Researcher: The target is a DNA-binding helix-turn-helix protein from Eubacterium, possibly just one domain of it: MNKEPETFNSLEQIKKICKEQGISVYKLSKESGIPYSSLNNMFNRNTDPSLSTLTKICYGLNISLSDFFSPAPSNVLLLNDEDREFMQLYNLLPKTKKQRLRAYLDGLVDDERSR

The starting design is a 79-residue minibinder: PDERLYDEFYRYLERRAREYPDNRDMLRDVLVIAERFLAYLRRFVRRARARGQDDPGVEEVVERLEALLARVERRLARQ

The predicted pose of the binder on its target:
């Protein structure tokens, strides 16, 4: 399939996601809890983050590790058929119906917590 | 510390493939994500070896990921 061993670069992926979300290194520092100097050194030295550091970065970007290693937006990756079908239906709804569904789900979740 | 996290993510990917062995979308997702995770880990292994500082925990996870990829690829090819 892939002939080249180096098709994925974690630093390039971080930069790509930051650009897509419009997040600066300063804001990422605040959201991840990683000191600004540490993030800056990581980029300047081309040092791959440890998984622990990467997990903090993903937290600051509001994504999962699975999202990070995915080639595309991944709210439908690693879902079983039932959950994938639900997300596909949800994604087809216009904004107002998505809001109504979310309110209904909030109510159901509150009922479960009240038992 | 990082060894536990590597193992936890490997186990998550392995479990998804094992629990849904006939779900081709699940297997393709596991394949794509595991390949990228493996590429990431291999950079750490190469670095450690260049410094004479082998990390057997990460190397074990690399071997397990390679085995997982092989199994998933074989499963996908069998249709």
């Amino acid at each position: 399939m892939n002939k080249e061993p180096e098709t994925f670069n974690s630093l390039e992926q971080i930069k790509k996601i930051c650009k897509e979300q419009g997040i600066s290194v300063y804001k990422l520092s605040k959201e991840s809890g990683i000191p600004y100097s540490s993030l800056n050194n990581m980029f300047n030295r081309n040092t791959d983050p440890s998984l622990s550091t990467l997990t903090k970065i993903c937290y600051g970007l509001n994504i999962s590790l699975s999202d990070f290693f995915s080639p595309a937006p991944s709210n439908v990756l690693l879902l079983n058929d039932e959950d994938r079908e639900f997300m596909q239906l949800y994604n087809l709804l216009p904004k107002t119906k998505k809001q109504r569904l979310r309110a209904y789900l909030d109510g159901l979740v509150d009922d479960e917590r009240s038992r | 510390p990082d060894e536990r996290l590597y193992d936890e993510f490997y186990r998550y990917l392995e479990r998804r493939a094992r629990e849904y062995p006939d779900n081709r979308d699940m297997l393709r997702d596991v394949l794509v994500i595991a390949e990228r995770f493996l590429a990431y880990l291999r950079r750490f292994v190469r670095r450690a070896r260049a410094r004479g500082q082998d990390d057997p925990g990460v190397e074990e996870v690399v071997e397990r990921l390679e085995a997982l990829l092989a199994r998933v690829e074989r499963r996908l090819a069998r249709q």

How does it sit?

Modeller: The structures and outcomes here all come from prediction, with no binding measured. Two binder helices lie against the target. On helix 1, L5 and Y6 meet target L51, while F9 rests on target L65, S66 and F69. On helix 2, I33, R36, F37 and Y40 also gather around target F69, and D29 reaches target L77 and L78.

Researcher: The first round tries binder F9→L. What happens?

Modeller: Predicted binding is about the same. Leucine touches target L65, S66 and F69 just as phenylalanine does, so the ring seems dispensable. The starting design remains the current lead.

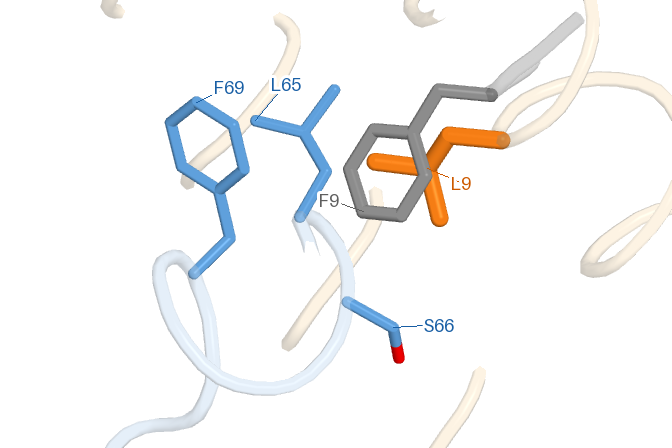
F9→L beside target L65, S66 and F69, with the old side chain gray, the new one orange and target residues blue. In every panel, a dashed line is a polar contact in that particular model; some don't hold up in repeat predictions, and the text doesn't count them.

Researcher: And I33→L, on helix 2?

Modeller: It is predicted to bind much more weakly and is dropped. The side chain keeps target F69 but trades target L78 for S70. Binder Y12 and R16 also lose target L78, and binder Y20 loses its hydrogen bond to target N80. Leucine's different branching may unsettle this end of the interface.

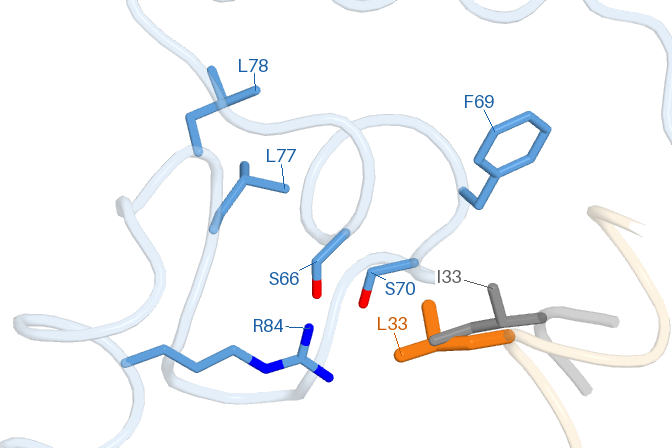
I33→L near target F69, S70 and L78.

Researcher: What about R16→S, N23→L and V32→F together?

Modeller: The trio is predicted to diminish binding sharply, so it is discarded. In the current lead, binder R16 hydrogen-bonds to the target L78 backbone, N23 hydrogen-bonds to target D81, and V32 touches target P71. The variant has no reliable placement, and no single substitution can be blamed.

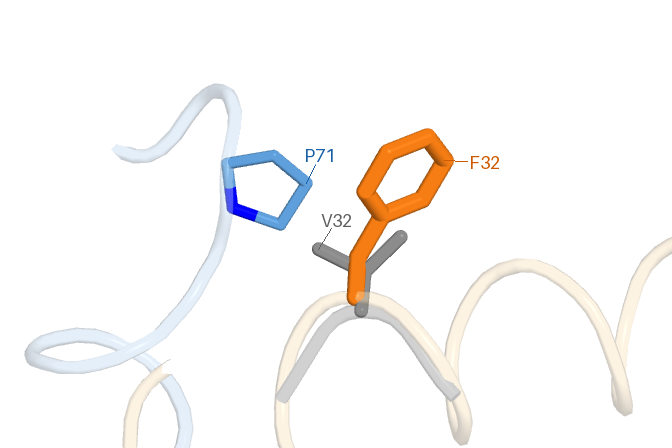
V32→F beside target P71.

Researcher: How does Y40→F fare?

Modeller: It is predicted to boost binding and becomes the current lead. Tyrosine hydrogen-bonds to the backbone of target P49, S50 and L51. Phenylalanine gives up those bonds but keeps target S10, L54 and F69, and adds nonpolar contact with P49 and L51. Binder Y6 also gains a hydrogen bond to the target L51 backbone. Burying a hydroxyl here may cost more than its bonds repay.

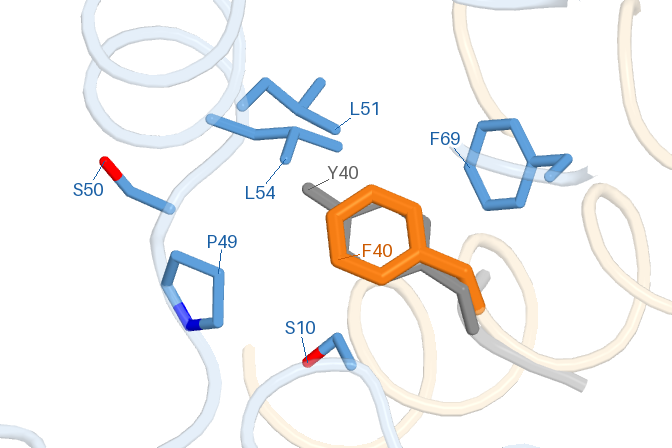
Y40→F among target S10, P49, S50, L51, L54 and F69.

Researcher: What does D29→I do?

Modeller: That variant is predicted to bind more weakly and is set aside. Isoleucine still lies against target L77 and L78, but cannot make aspartate's salt bridge to target R84 or its hydrogen bond to the L78 backbone. Those polar links probably matter in this design.

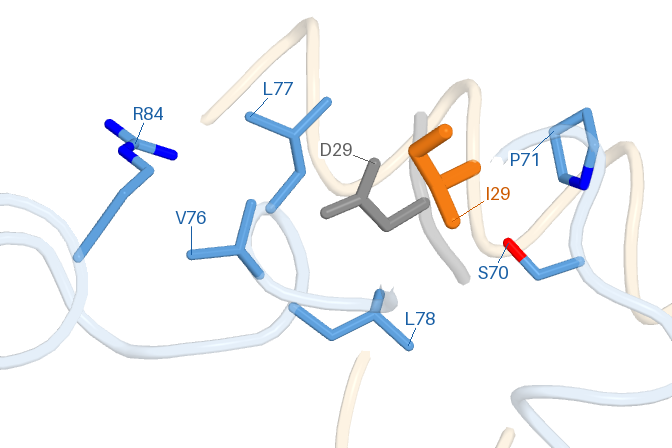
D29→I near target L77, L78 and R84.

Researcher: And Y6→F, on helix 1?

Modeller: The substitution is predicted to diminish binding, so tyrosine stays. The ring still meets target L51 and L65 and adds L54, but the hydrogen bonds to target T55 and the L51 backbone vanish. This hydroxyl appears to earn its place.

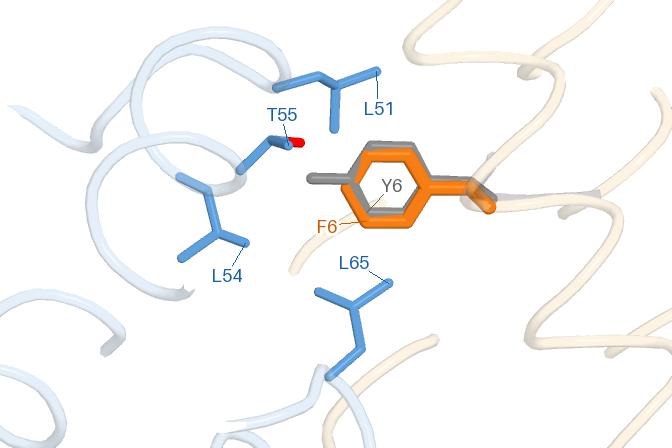
Y6→F beside target L51, L54, T55 and L65.

Researcher: What about L5→P?

Modeller: It is predicted to bind more weakly, and the current lead stands. Leucine sits against target T55 and L65, which the shorter proline only grazes. Binder D2 also loses target S52, and binder Y6 loses its bond to the target L51 backbone, suggesting that the start of the helix shifts.

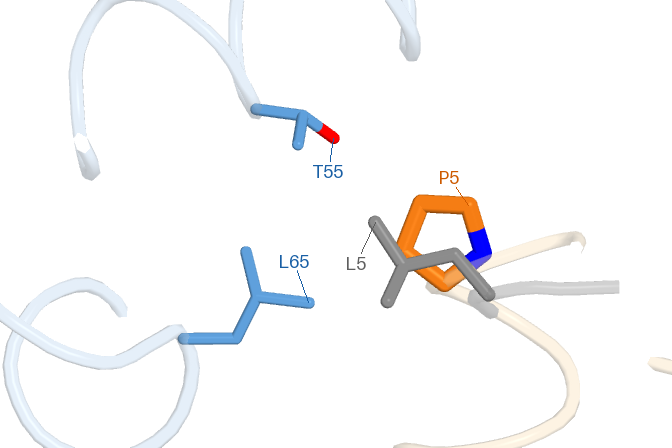
L5→P near target T55 and L65.

Researcher: The next round combines F9→L, I33→T and F37→T. What is the result?

Modeller: Together they are predicted to boost binding, and all three carry forward. Binder L9 keeps its predecessor's partners, T37 stays on target F69, and T33 holds F69 while exchanging target L78 for S70. Binder Y6 now reaches target F69 but loses both hydrogen bonds.

Smaller side chains may let the helices settle around target F69, though no one substitution can take the credit. Since L33 makes the same exchange as T33, losing target L78 at this position cannot by itself explain leucine's result.

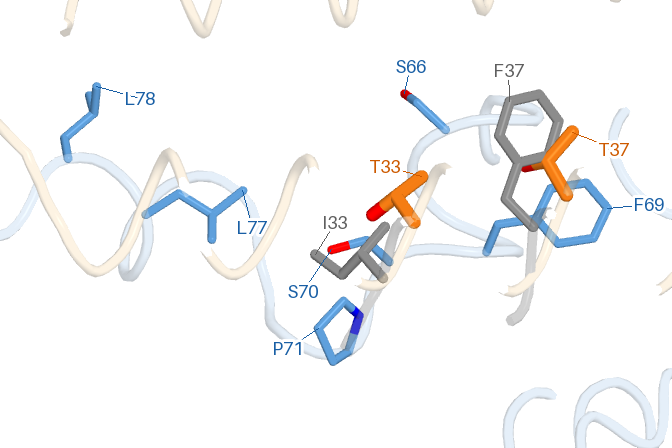
I33→T and F37→T near target F69, S70 and L78.

Researcher: Does P1→S matter?

Modeller: Predicted binding hardly moves, and proline is retained. Neither residue has a lasting contact with the target, although a few binder contacts with target L77 and L78 drop away elsewhere.

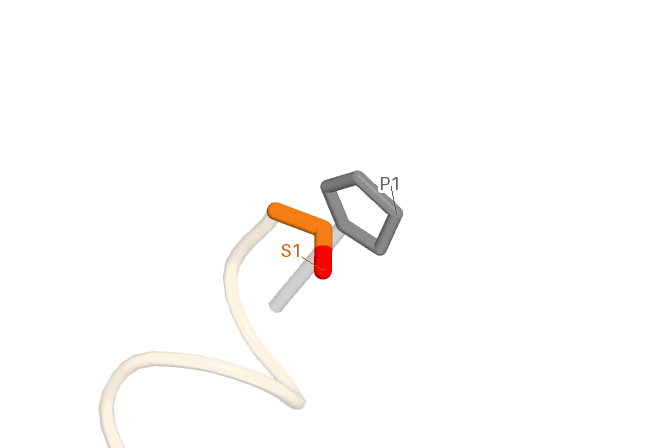
P1→S, with no target residue close enough to draw.

Researcher: How about D2→Y, V32→W and F40→Y together?

Modeller: This combination is predicted to bind more weakly and is not kept. Binder Y2 adds target T55 to its contacts with L51 and S52, while W32 touches only target P71, as valine does. Binder Y40 regains its hydrogen bonds to the target backbone but loses target S10. That fits the earlier preference for phenylalanine, though the three effects cannot be separated.

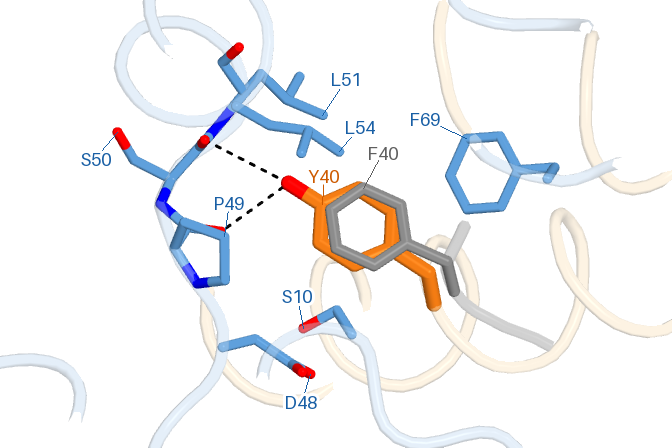
F40→Y among target S10, P49, S50, L51, L54 and F69.

Researcher: And R46→N?

Modeller: Binding is predicted to stay about level, leaving the current lead in place. Arginine's salt bridge to target E6 disappears, and asparagine finds no steady partner. That charge pair seems to contribute little, as is common when water competes.

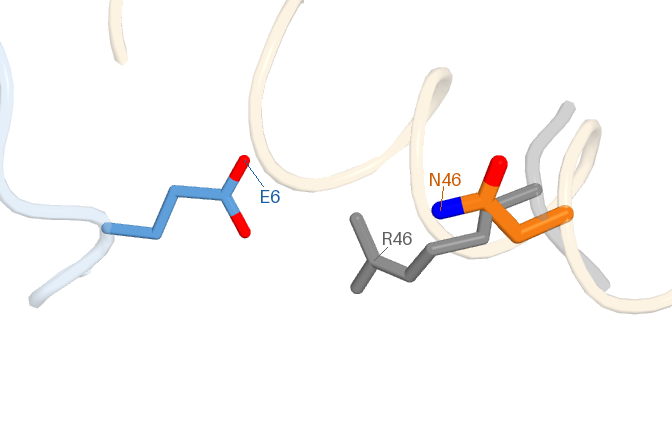
R46→N near target E6.

Researcher: What does Y6→F do in the current lead?

Modeller: This time the prediction is essentially unchanged, and tyrosine stays. Both rings contact target L51, L65 and F69. The hydroxyl has no hydrogen bond to the target in this design, which probably explains why removing it now costs so little.

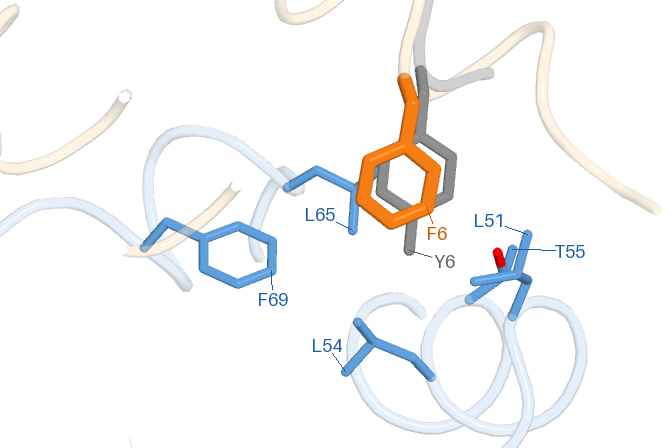
Y6→F beside target L51, L65 and F69.

Researcher: What about N23→Y, in the binder's loop?

Modeller: It is predicted to bind far more weakly and is rejected. Asparagine hydrogen-bonds to the target L77 backbone in the current lead, while the variant cannot be placed with confidence. A bulky ring might disrupt that bond or the loop itself, but there are no dependable new contacts to check.

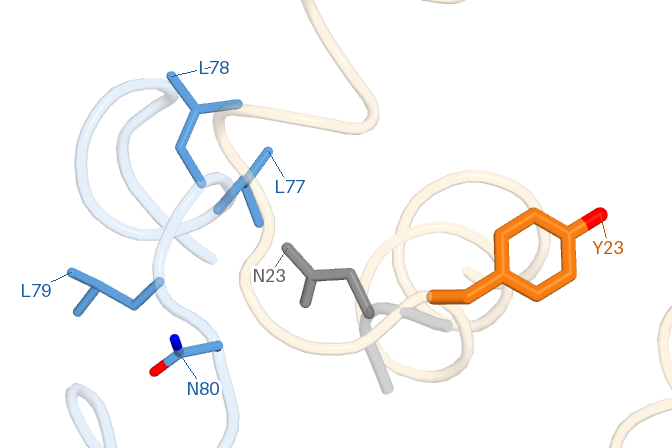
N23→Y, laid onto the earlier design's pose, near target L77, L78, L79 and N80.

Researcher: And L5→P in this background?

Modeller: Here it is predicted to boost binding, giving a new current lead. Leucine has already lost target L65, and proline keeps the remaining contact with target T55. Binder Y6 recovers its hydrogen bond to the target L51 backbone, although binder D2 lets go of target L51 and S52. Proline is often tolerated in a helix's first turn, and here it may position Y6 better with little packing to sacrifice.

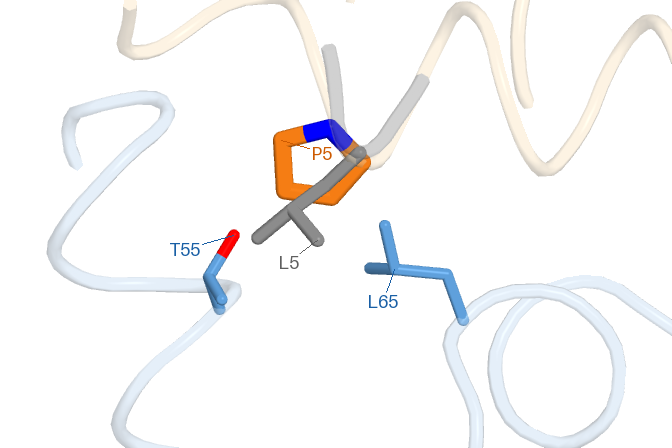
L5→P near target T55 and L65.

Researcher: How does L9→I fare?

Modeller: It is predicted to diminish binding greatly, so leucine remains. Isoleucine keeps target L65 and F69 but loses S66, and binder L41 loses target L51. Isoleucine branches right beside the backbone, unlike leucine and phenylalanine, and that shape may fit poorly here.

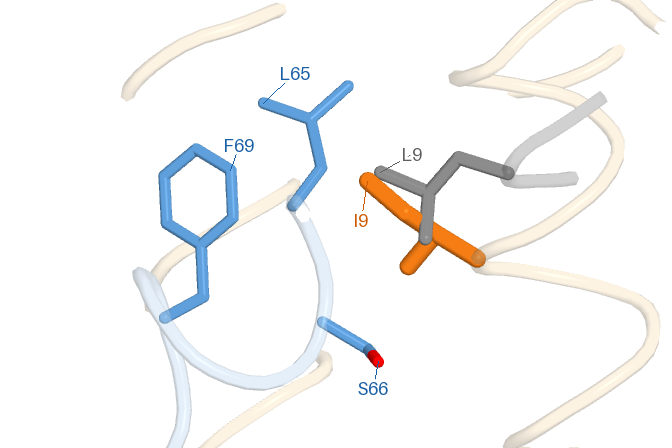
L9→I beside target L65, S66 and F69.

Researcher: And V32→T?

Modeller: There is no appreciable change in predicted binding, and valine is kept. The two are similar in shape and both touch target P71, which seems to tolerate a more polar neighbour.

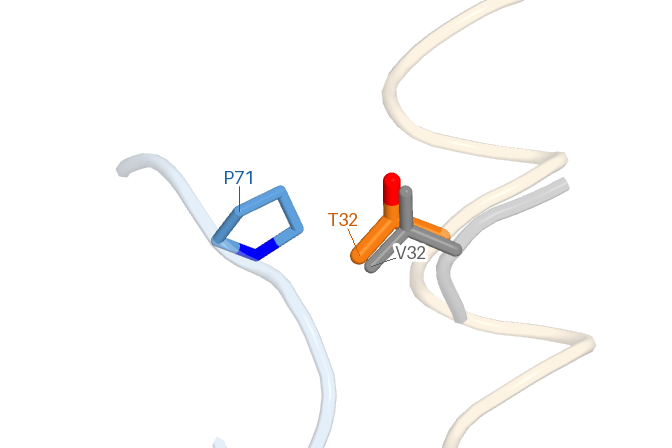
V32→T beside target P71.

Researcher: What about Y20→W?

Modeller: The variant is predicted to bind about as tightly as the current lead, which stays. Tyrosine leans on target L78, whereas tryptophan makes no persistent contact, so that interaction looks expendable.

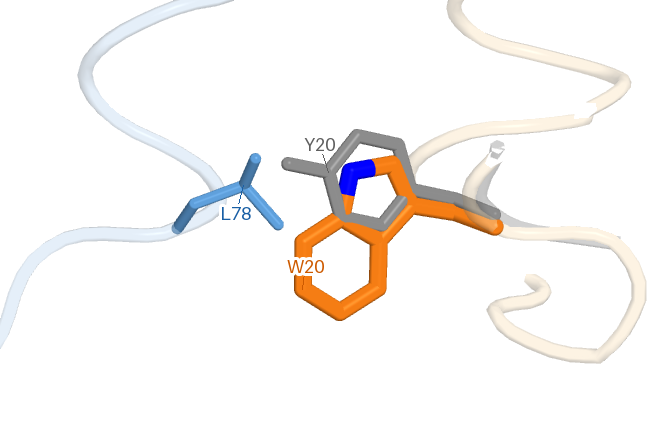
Y20→W near target L78.

Researcher: What does F40→I do?

Modeller: It is predicted to bind much more weakly and is dropped. Phenylalanine spans target S10, D48, P49, L51, L54 and F69, while isoleucine touches only target F8 and F69. Binder R36 also loses its bond to the target S70 backbone. Being nonpolar is apparently not enough without the ring's reach.

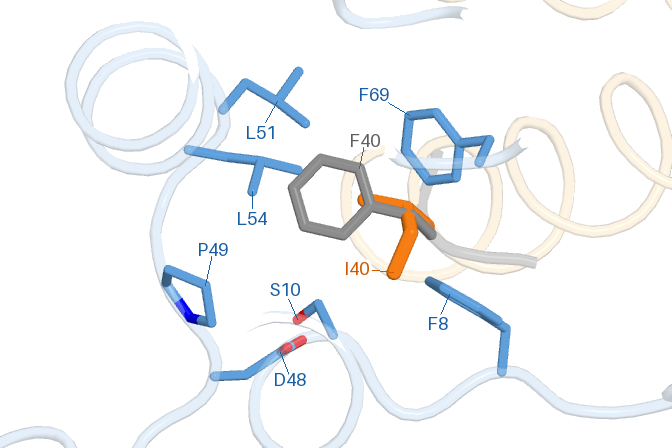
F40→I among target F8, S10, D48, P49, L51, L54 and F69.

Researcher: Which design is best overall?

Modeller: The one carrying L5→P, F9→L, I33→T, F37→T and Y40→F. Its interface is modelled with confidence, and it is predicted to bind far more tightly than the start: PDERPYDELYRYLERRAREYPDNRDMLRDVLVTAERTLAFLRRFVRRARARGQDDPGVEEVVERLEALLARVERRLARQ

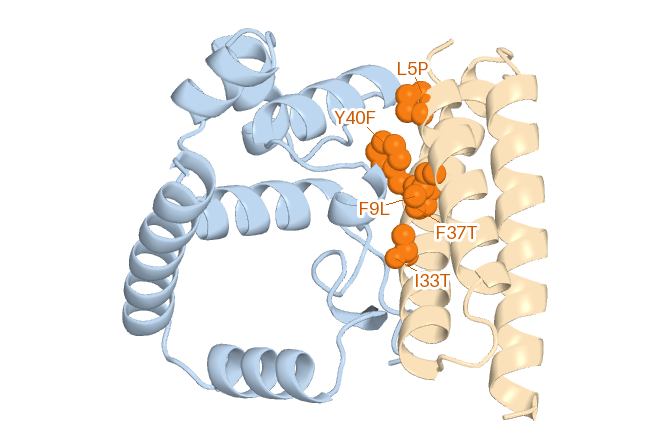
The final complex, with the target pale blue, the binder pale orange and side chains that differ from the start as orange spheres.

Researcher: So what does this target want from a binder?

Modeller: The predictions favor covering the nonpolar patch formed by target L51, L54, L65 and F69. On the binder, that means phenylalanine at 40, leucine or phenylalanine at 9, and an aromatic ring at 6, preferably tyrosine where its hydroxyl reaches the target L51 backbone. Threonines at 33 and 37 are favored as a set with L9, and proline at 5 only once that set is present.

Around this core, the predictions favor keeping binder D29, which ends up hydrogen-bonded to target S70, and N23 in the loop. Binder R36 bonds to the backbone of target F69 and S70, while R43 and R47 pair with target D48, though these arginines go unvaried. Binder positions 1, 20, 32 and 46 tolerate the single substitutions tried. The choices to avoid are isoleucine at 9, 29 or 40, leucine at 33 and tyrosine at 23.